A tryptophan on a β-strand, flanked by a glutamate and a lysine, was the most distinctive residue of this site on a lipocalin-like domain-containing protein from Sordariales. The binder was a helical miniprotein of 84 residues.

Target sequence: MKTQVIINFLAGTYSLLNNTQWRNGTMVPDPWGEQPAGLLTYTRYGYMSAVMNSMEPEMRPPGIQWPPSNGGSIDDWALIGKSSLSYAGPFSLNTSVPLTKFSGQVLHGPVTTSSIPRLVGGIQRRNFTVIEQDGEVYLSIAVITTQVGAKSEIWWKRIAKG

Starting binder sequence: MTFEELVKKAVESTREMFKKQGTLTEESDRILDAVKAAAGNIEELKKALAKASIKVKIGLFFFFQMYDSFEDDAKFTEAVNAYN

A model of the two together, with the target as the first chain:
């Protein structure tokens, strides 16, 4: 199956369903707590964006405003920064591993823009899995770090094709 | 580790996670048993997986992928999607 066919299949907007952090045989807390939220978009033209943050009230100080000069203490802004992750850029599929429309690796990047400065210019390798059920499309995006027995996995539900 | 062994380990890991979270139900426990019993026969595995909720499928894949080969992941994911 040509990579463009799989890209077209993946294309759409996805809403964050859950986030699971695992290390050394146990579930570990994630930076977004019990209420992660996000959107992931893939386009048929090979671009992606991901915007994620906590919806925990204690991670959402009410005094924050845009632009920053309109409100929010330094500590409030630090909390926003710690509870938010975004990045965008092109994406592609790794053809050096088994690849189907349901399973493989997606490469996010080279990252064009990010809330985390070090990510810019880099490539984020992510394992993906698709489950089709009851007319819905569910997508997992995962990182496995074998040297510390860790896995980070986000499940997404497609809310719009295209 | 063989494909069958991966399925069986994924079942038990999923069961343990649901127990620790307090979310294991009689129905999910029965489905996990059926998936484990079908691990050695791909056609029976497809049938058992078709009866699993999305929550059970997510758990199974989370742990299946941790023991990881891309070939086995592709085979398992195709089995999960066979009757959707």
């Amino acid at each position: 199956m040509k990579t463009q066919v799989i890209i077209n299949f993946l294309a759409g907007t996805y809403s964050l369903l859950n986030n699971t952090q695992w290390r050394n045989g146990t579930m570990v807390p994630d930076p977004w707590g019990e209420q992660p939220a996000g959107l992931l978009t893939y386009t048929r033209y090979g671009y992606m964006s991901a915007v994620m943050n906590s919806m925990e009230p204690e991670m959402r100080p009410p005094g924050i405003q845009w632009p920053p000069s309109n409100g929010g203490s330094i500590d409030d802004w630090a909390l926003i920064g710690k509870s938010s992750l975004s990045y965008a850029g092109p994406f592609s599929l790794n053809t050096s591993v088994p690849l189907t429309k349901f399973s493989g690796q997606v490469l996010h990047g080279p990252v064009t823009t990010s809330s985390i400065p070090r990510l810019v210019g880099g490539i984020q390798r992510r394992n993906f899995t698709v489950i089709e059920q009851d007319g819905e499309v569910y997508l997992s995006i995962a990182v496995i770090t074998t040297q510390v027995g860790a896995k980070s996995e986000i499940w997404w539900k497609r809310i719009a094709k295209g | 580790m063989t494909f069958e062994e991966l399925v069986k380990k994924a079942v038990e890991s999923t069961r343990e996670m649901f127990k620790k979270q307090g979310t294991l139900t009689e129905e999910s426990d029965r489905i996990l048993d059926a998936v484990k019993a079908a691990a050695g026969n791909i056609e029976e595995l497809k049938k058992a997986l078709a009866k699993a909720s999305i929550k059970v499928k997510i758990g199974l894949f989370f742990f299946f992928q941790m023991y990881d080969s891309f070939e086995d992941d592709a085979k398992f994911t195709e089995a999960v999607n066979a009757y959707n």

Binder helix 4 lay across the target's strands, reaching that tryptophan, W155, along with target W22, I131 and K151. Helix 5 covered target V97, P98 and F102 and the neighbouring strands. All structures and changes in binding were computed, and none was confirmed by measurement. Each step edited the working design, the best so far, beginning with the starting binder.

## Step 1: F63M

What F63M did, basically, was leave predicted binding as it was. The phenylalanine in helix 4 had rested against target W22, and methionine did the same, while binder I54 gained contact with target Q133. A flexible nonpolar chain apparently served as well as a ring. The edit was not kept.

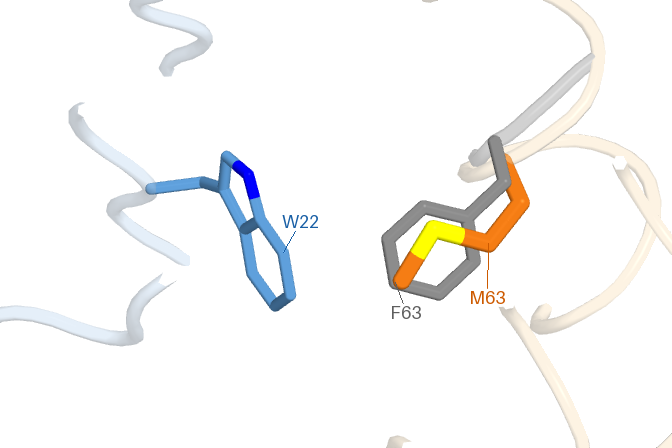
F63M beside target W22, with the old side chain gray, the new one orange and the target residue blue. Dashes in these pictures mark polar contacts in a single prediction; the description keeps to bonds found in a majority of the models.

## Step 2: F61Q+M66W

With F61Q+M66W, binding was predicted to be severely compromised. In helix 4, F61 had covered target T129 and W155, and M66 had met target W22 and K151. The variant could not be placed reliably. Burying a polar amide or adding a bulky indole could each have been responsible, and both edits were dropped.

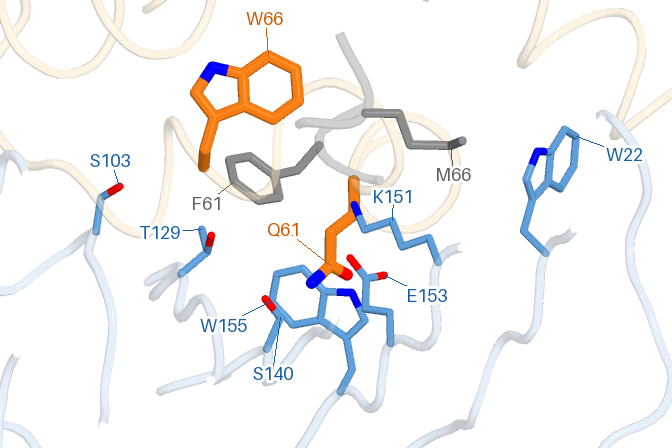
F61Q+M66W laid onto the earlier pose, near target W22, T129, K151 and W155.

## Step 3: I54Y+F61N

I54Y+F61N gave a large predicted impairment and was set aside. In helix 4, I54 had touched target I131 and Y138, whereas tyrosine reached only Y138. N61 merely grazed the surface that phenylalanine had covered. The binder shifted, and its F62 backbone lost a hydrogen bond to target K151. A second poor result with an amide at 61 suggested a need for nonpolar packing, although neither had been tested alone.

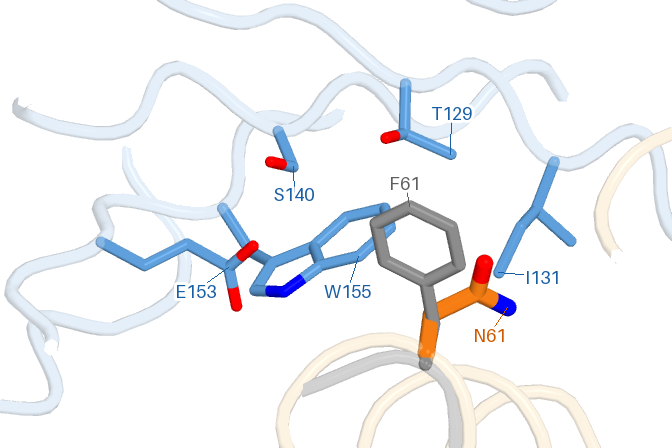
F61N among target T129, I131 and W155.

## Step 4: K57H+Q65M

For modelled binding, K57H+Q65M was very harmful. These helix 4 positions had supplied hydrogen bonds, K57 to target Q133 and Q65 to target K151. Histidine has less reach than lysine, and methionine lacks glutamine's amide, so either bond might have been lost, but no dependable pose emerged to show it. The working design stood.

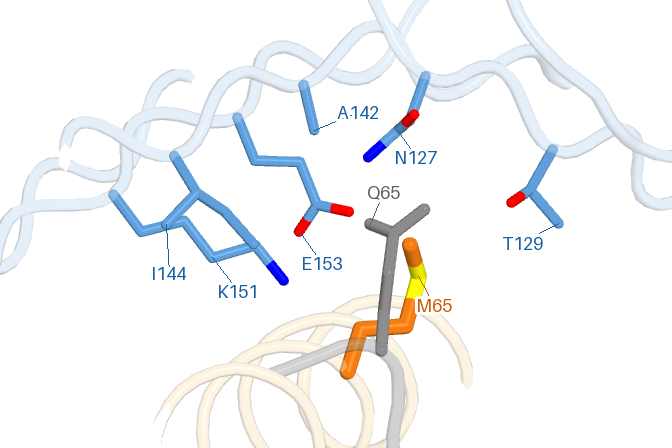
Q65M near target N127, I144 and K151.

## Step 5: I58F+F63L

The I58F+F63L form was predicted to perform far worse than the working design and was discarded. On helix 4, I58 had leaned on target W155 and F63 on target W22; the variant's placement was uncertain. Since position 63 had tolerated methionine, crowding by the new ring at 58 seemed the likelier cause, though leucine could not be cleared.

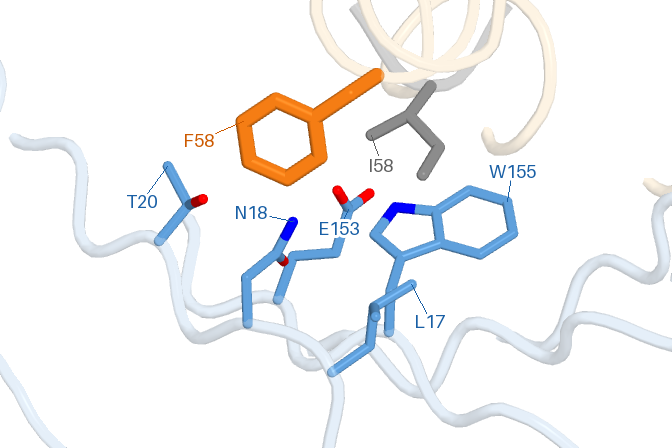
I58F laid onto the earlier pose, near target T20, E153 and W155.

## Step 6: F62S+E71K

In short, the prediction for F62S+E71K was much worse. F62 in helix 4 had spanned target T20, W22, K151 and E153. Serine traded that packing for hydrogen bonds to target E153 and W155, while binder F63 left target W22 and binder Q65 lost its bond to target K151. In helix 5, K71 gave up the glutamate's contact with target P98. The losses presumably outweighed the new bonds, and neither edit was kept.

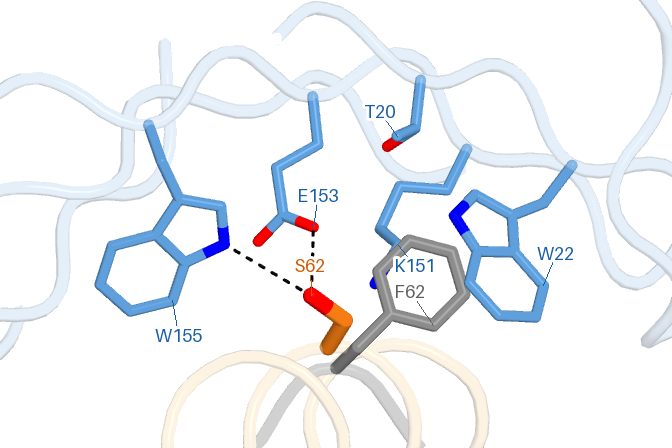
F62S among target T20, W22, K151, E153 and W155.

## Step 7: D68A

What D68A did was sharply reduce predicted binding, so the aspartate stayed. In the loop between helices 4 and 5, neither residue held a steady target contact, leaving the result unexplained by the contacts. Aspartates often stabilize turns and helix starts, and such a role was one possibility.

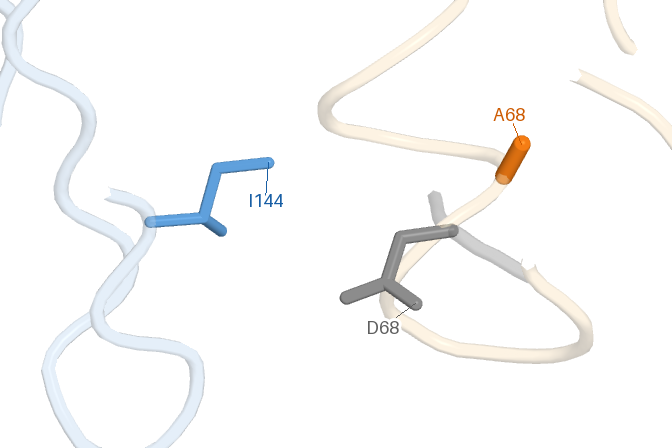
D68A near target I144.

## Step 8: F70S+E71S

With F70S+E71S, binding was expected to be compromised. In helix 5, F70 had nestled among target V97, P98, Q105 and N127, with E71 also touching target P98. Neither serine maintained a contact. Losing the ring's broad coverage was the more plausible cost, but the edits were not separated. Both were dropped.

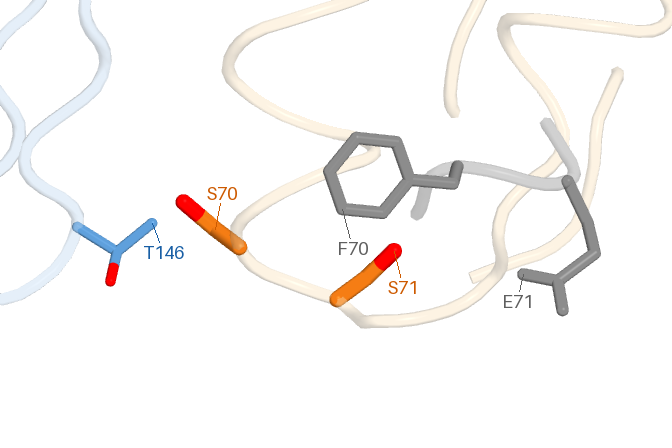
F70S+E71S with the old binder laid onto the new pose, near target T146.

## Step 9: N81I

N81I brought a large computed impairment and was rejected. The asparagine in helix 5 had lain against target F102 and hydrogen-bonded to the backbone of target V130 and E132. Isoleucine preserved the packing but could form neither bond. This single edit suggested that the amide, which both donates and accepts hydrogen bonds, anchored the helix to the strand.

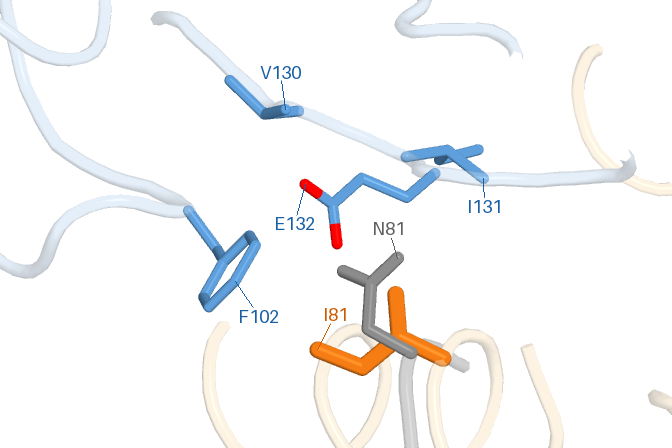
N81I beside target F102, V130, I131 and E132.

## Step 10: F61W+E71R

For predicted binding, F61W+E71R was strongly harmful. W61 still met target T129 and W155 and added a hydrogen bond to the threonine, whereas R71 only brushed target P98 and N127. The binder shifted, picking up contacts elsewhere but losing the bond from its F62 backbone to target K151. The indole may have been too large for the original arrangement, although arginine could have contributed. Neither edit was retained.

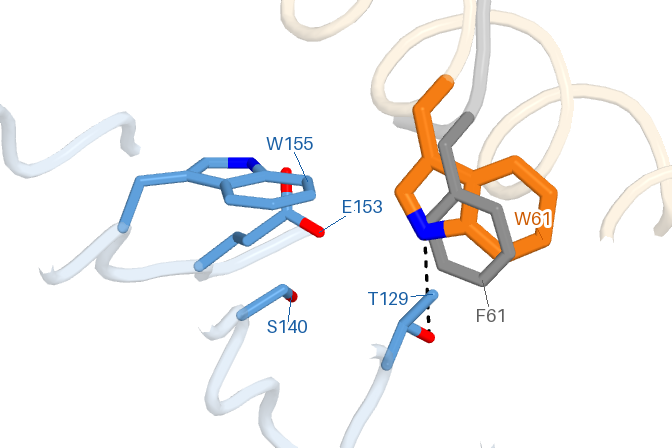
F61W among target T129, S140, E153 and W155.

## Step 11: A52T+E71V

The A52T+E71V form was computed to perform far worse than the working design, which stayed unchanged. Binder loop position 52 scarcely reached target Q133 with either side chain. V71 lost the contact with target P98, while binder Y83 gained one with target I131. These modest differences did not explain so large a decline.

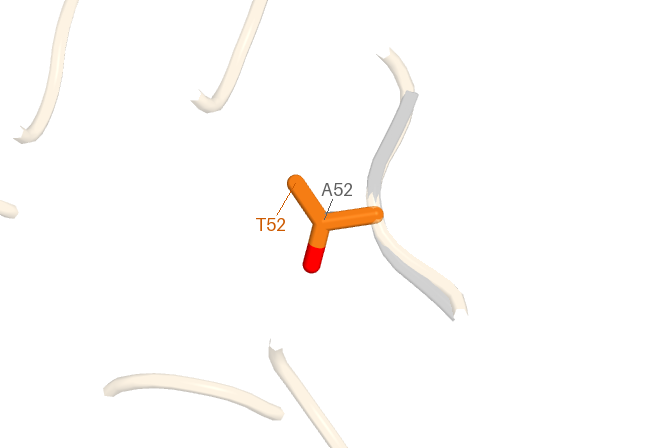
A52T, with no target residue close enough to be drawn.

## Step 12: D73T

Summed up briefly, D73T was predicted to be much better, and it entered the working design. The aspartate in helix 5 had only skimmed target S103. Threonine lightly touched both target S103 and T129, and binder E78 settled against target F102. Such light contacts hardly accounted for the gain; removing a charge from a partly buried position may have lowered the cost of shedding water.

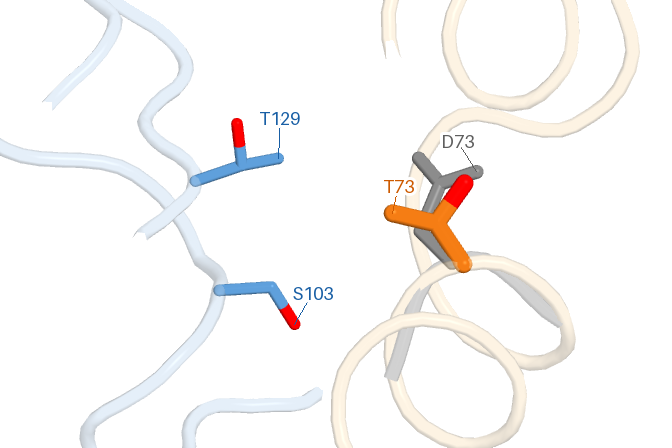
D73T beside target S103 and T129.

## Step 13: F62S+T73V

What F62S+T73V did was reduce predicted binding relative to the new working design, so it was not adopted. Valine made the same glancing contacts as threonine. S62 still touched target W22 and bonded to target E153, but covered less than the ring had, and binder Q65 lost its hold on target I144 and K151. The contacts pointed toward position 62 without isolating it.

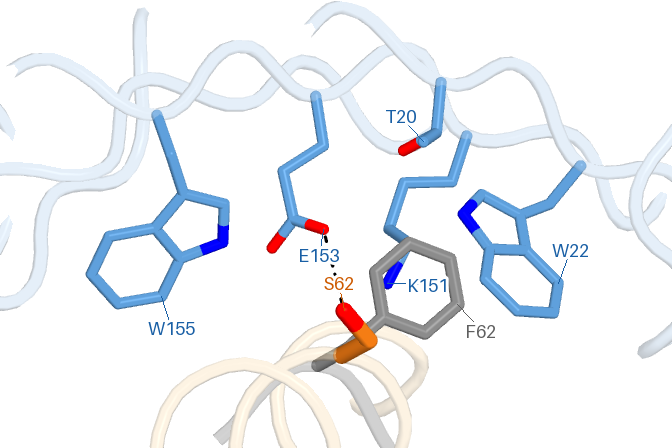
F62S near target W22, K151 and E153.

## Step 14: T73S+N81D

With T73S+N81D, modelled binding was badly compromised. S73 had no lasting target contact, and binder E78 left target F102. D81 kept the bond to the backbone of target E132 but lost that to target V130, plausibly because a carboxylate cannot donate a hydrogen bond. This agreed with the N81I result, though serine may have shared the blame. Both edits were discarded.

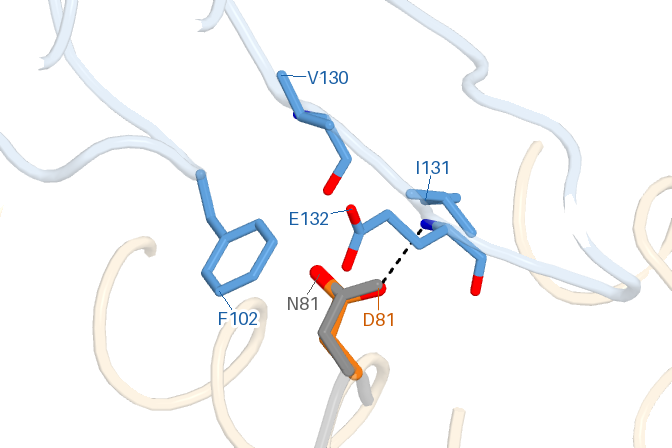
N81D beside target F102, V130 and E132.

## Step 15: F70M+T77V

F70M+T77V gave a large predicted impairment and was not kept. In helix 5, M70 reached target G104 and Q105 but left target V97, P98 and N127, while V77 retained target F102 and T129 but lost S103. Binder F62, Q65 and E71 each lost an interaction too. Removing either the ring or the hydroxyl might have loosened the wider interface.

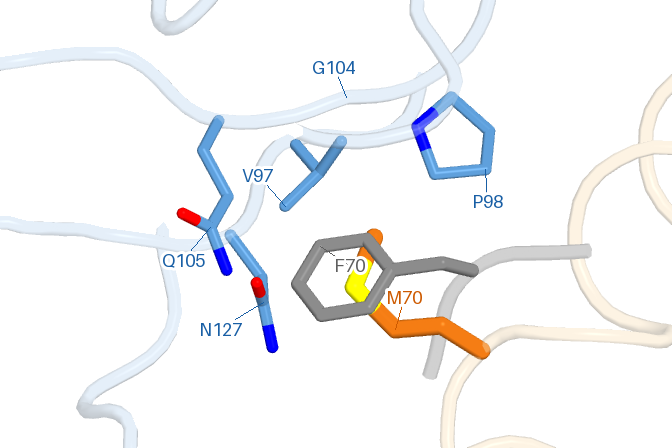
F70M among target V97, P98, G104, Q105 and N127.

## Step 16: F62S

For computed binding, F62S alone was harmful, and the working design stood. Serine touched target W22 and bonded to target E153, but the ring's broader packing disappeared, as did binder F63's contact with target W22. Binder Q65 moved from target I144 and K151 to bond with target S140. With F61 next door, the new polar contacts apparently could not repay these losses.

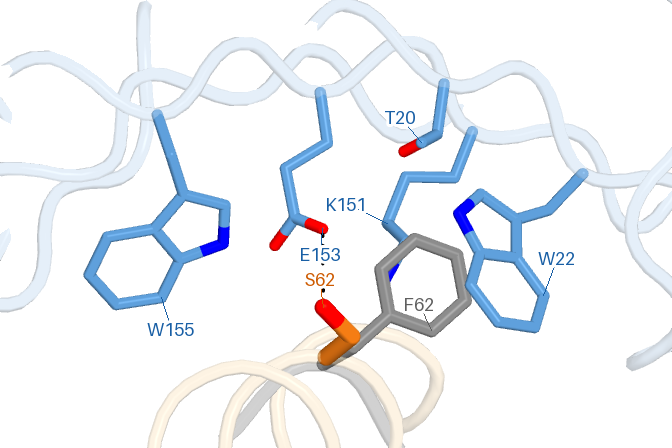
F62S near target T20, W22, K151 and E153.

## Step 17: F61V+F62S

The F61V+F62S form was predicted to perform better than the working design, and replaced it. Valine retained phenylalanine's contacts with target T129, I131 and W155, while S62 hydrogen-bonded to target E153 and W155. Binder Q65 exchanged target I144 and K151 for target N127, S140 and A142.

Because F62S alone had been unfavorable, the difference lay with F61V, at least alongside serine. A smaller nonpolar residue may have let helix 4 settle so that its polar groups paired better. Valine was never tested with F62.

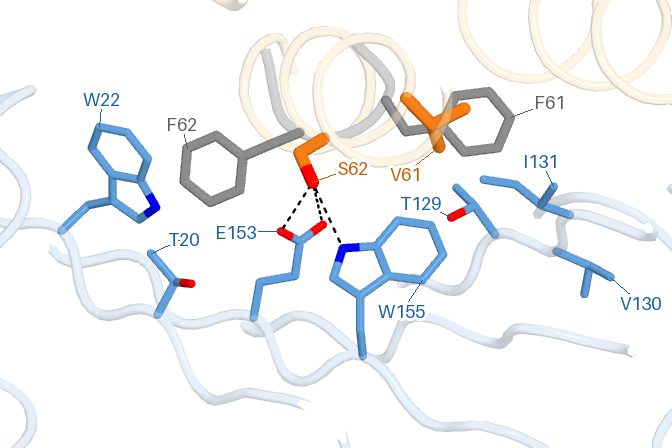
F61V+F62S among target T129, I131, E153 and W155.

## Step 18: V80T

In a word, the prediction for V80T was neutral. Both side chains rested on target I131 from helix 5, suggesting that their shared branched shape mattered more than polarity there. Valine was retained.

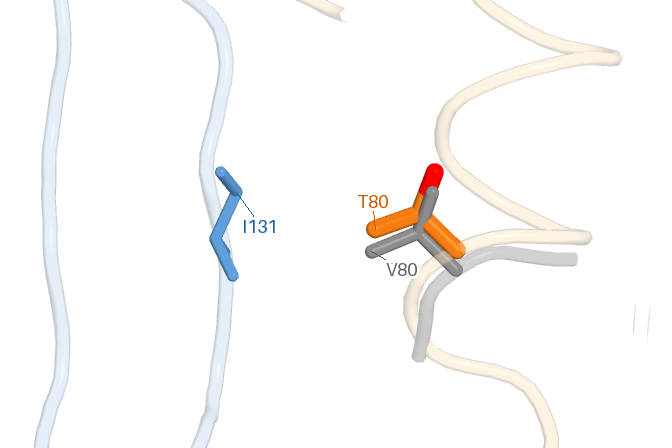
V80T beside target I131.

## What the target favored

The best design overall carried F61V+F62S+D73T and was predicted to bind far better than the start.

Final binder sequence: MTFEELVKKAVESTREMFKKQGTLTEESDRILDAVKAAAGNIEELKKALAKASIKVKIGLVSFFQMYDSFEDTAKFTEAVNAYN

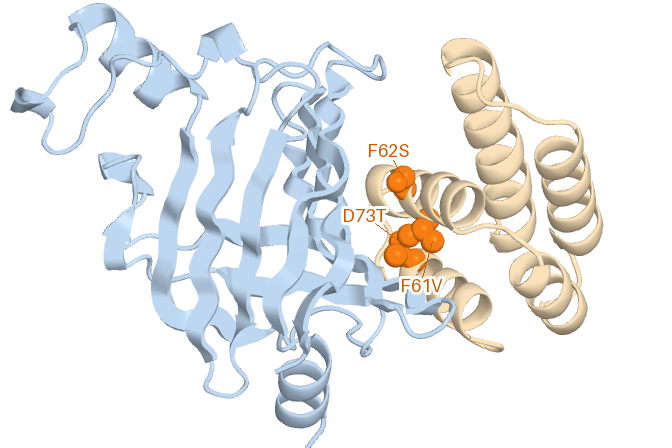
The final complex, with the target pale blue, the binder pale orange and side chains that differ from the start as orange spheres.

On helix 4, the predictions favored nonpolar side chains at 54, 58 and 61, together covering target I131, Y138 and W155, with K57 and Q65 supplying hydrogen bonds. Compact V61 worked with S62 bonded to target E153 and W155, whereas serine beside F61 was unfavorable. Variants with an amide or tryptophan at 61, or a ring at 54 or 58, fared poorly, although each carried a second edit.

On helix 5, the predictions favored phenylalanine at 70 against target V97 and P98, threonine over aspartate at 73, and asparagine at 81 to pair with the target backbone. They also favored keeping loop residue D68, which in the final model bonded to target N127 and touched target I144. Every variant replacing E71 declined, but that position was never changed alone. Binder positions 63 and 80 tolerated the conservative edits tested singly, while removing the amide at 81 or the carboxylate at 68 carried the clearest predicted cost.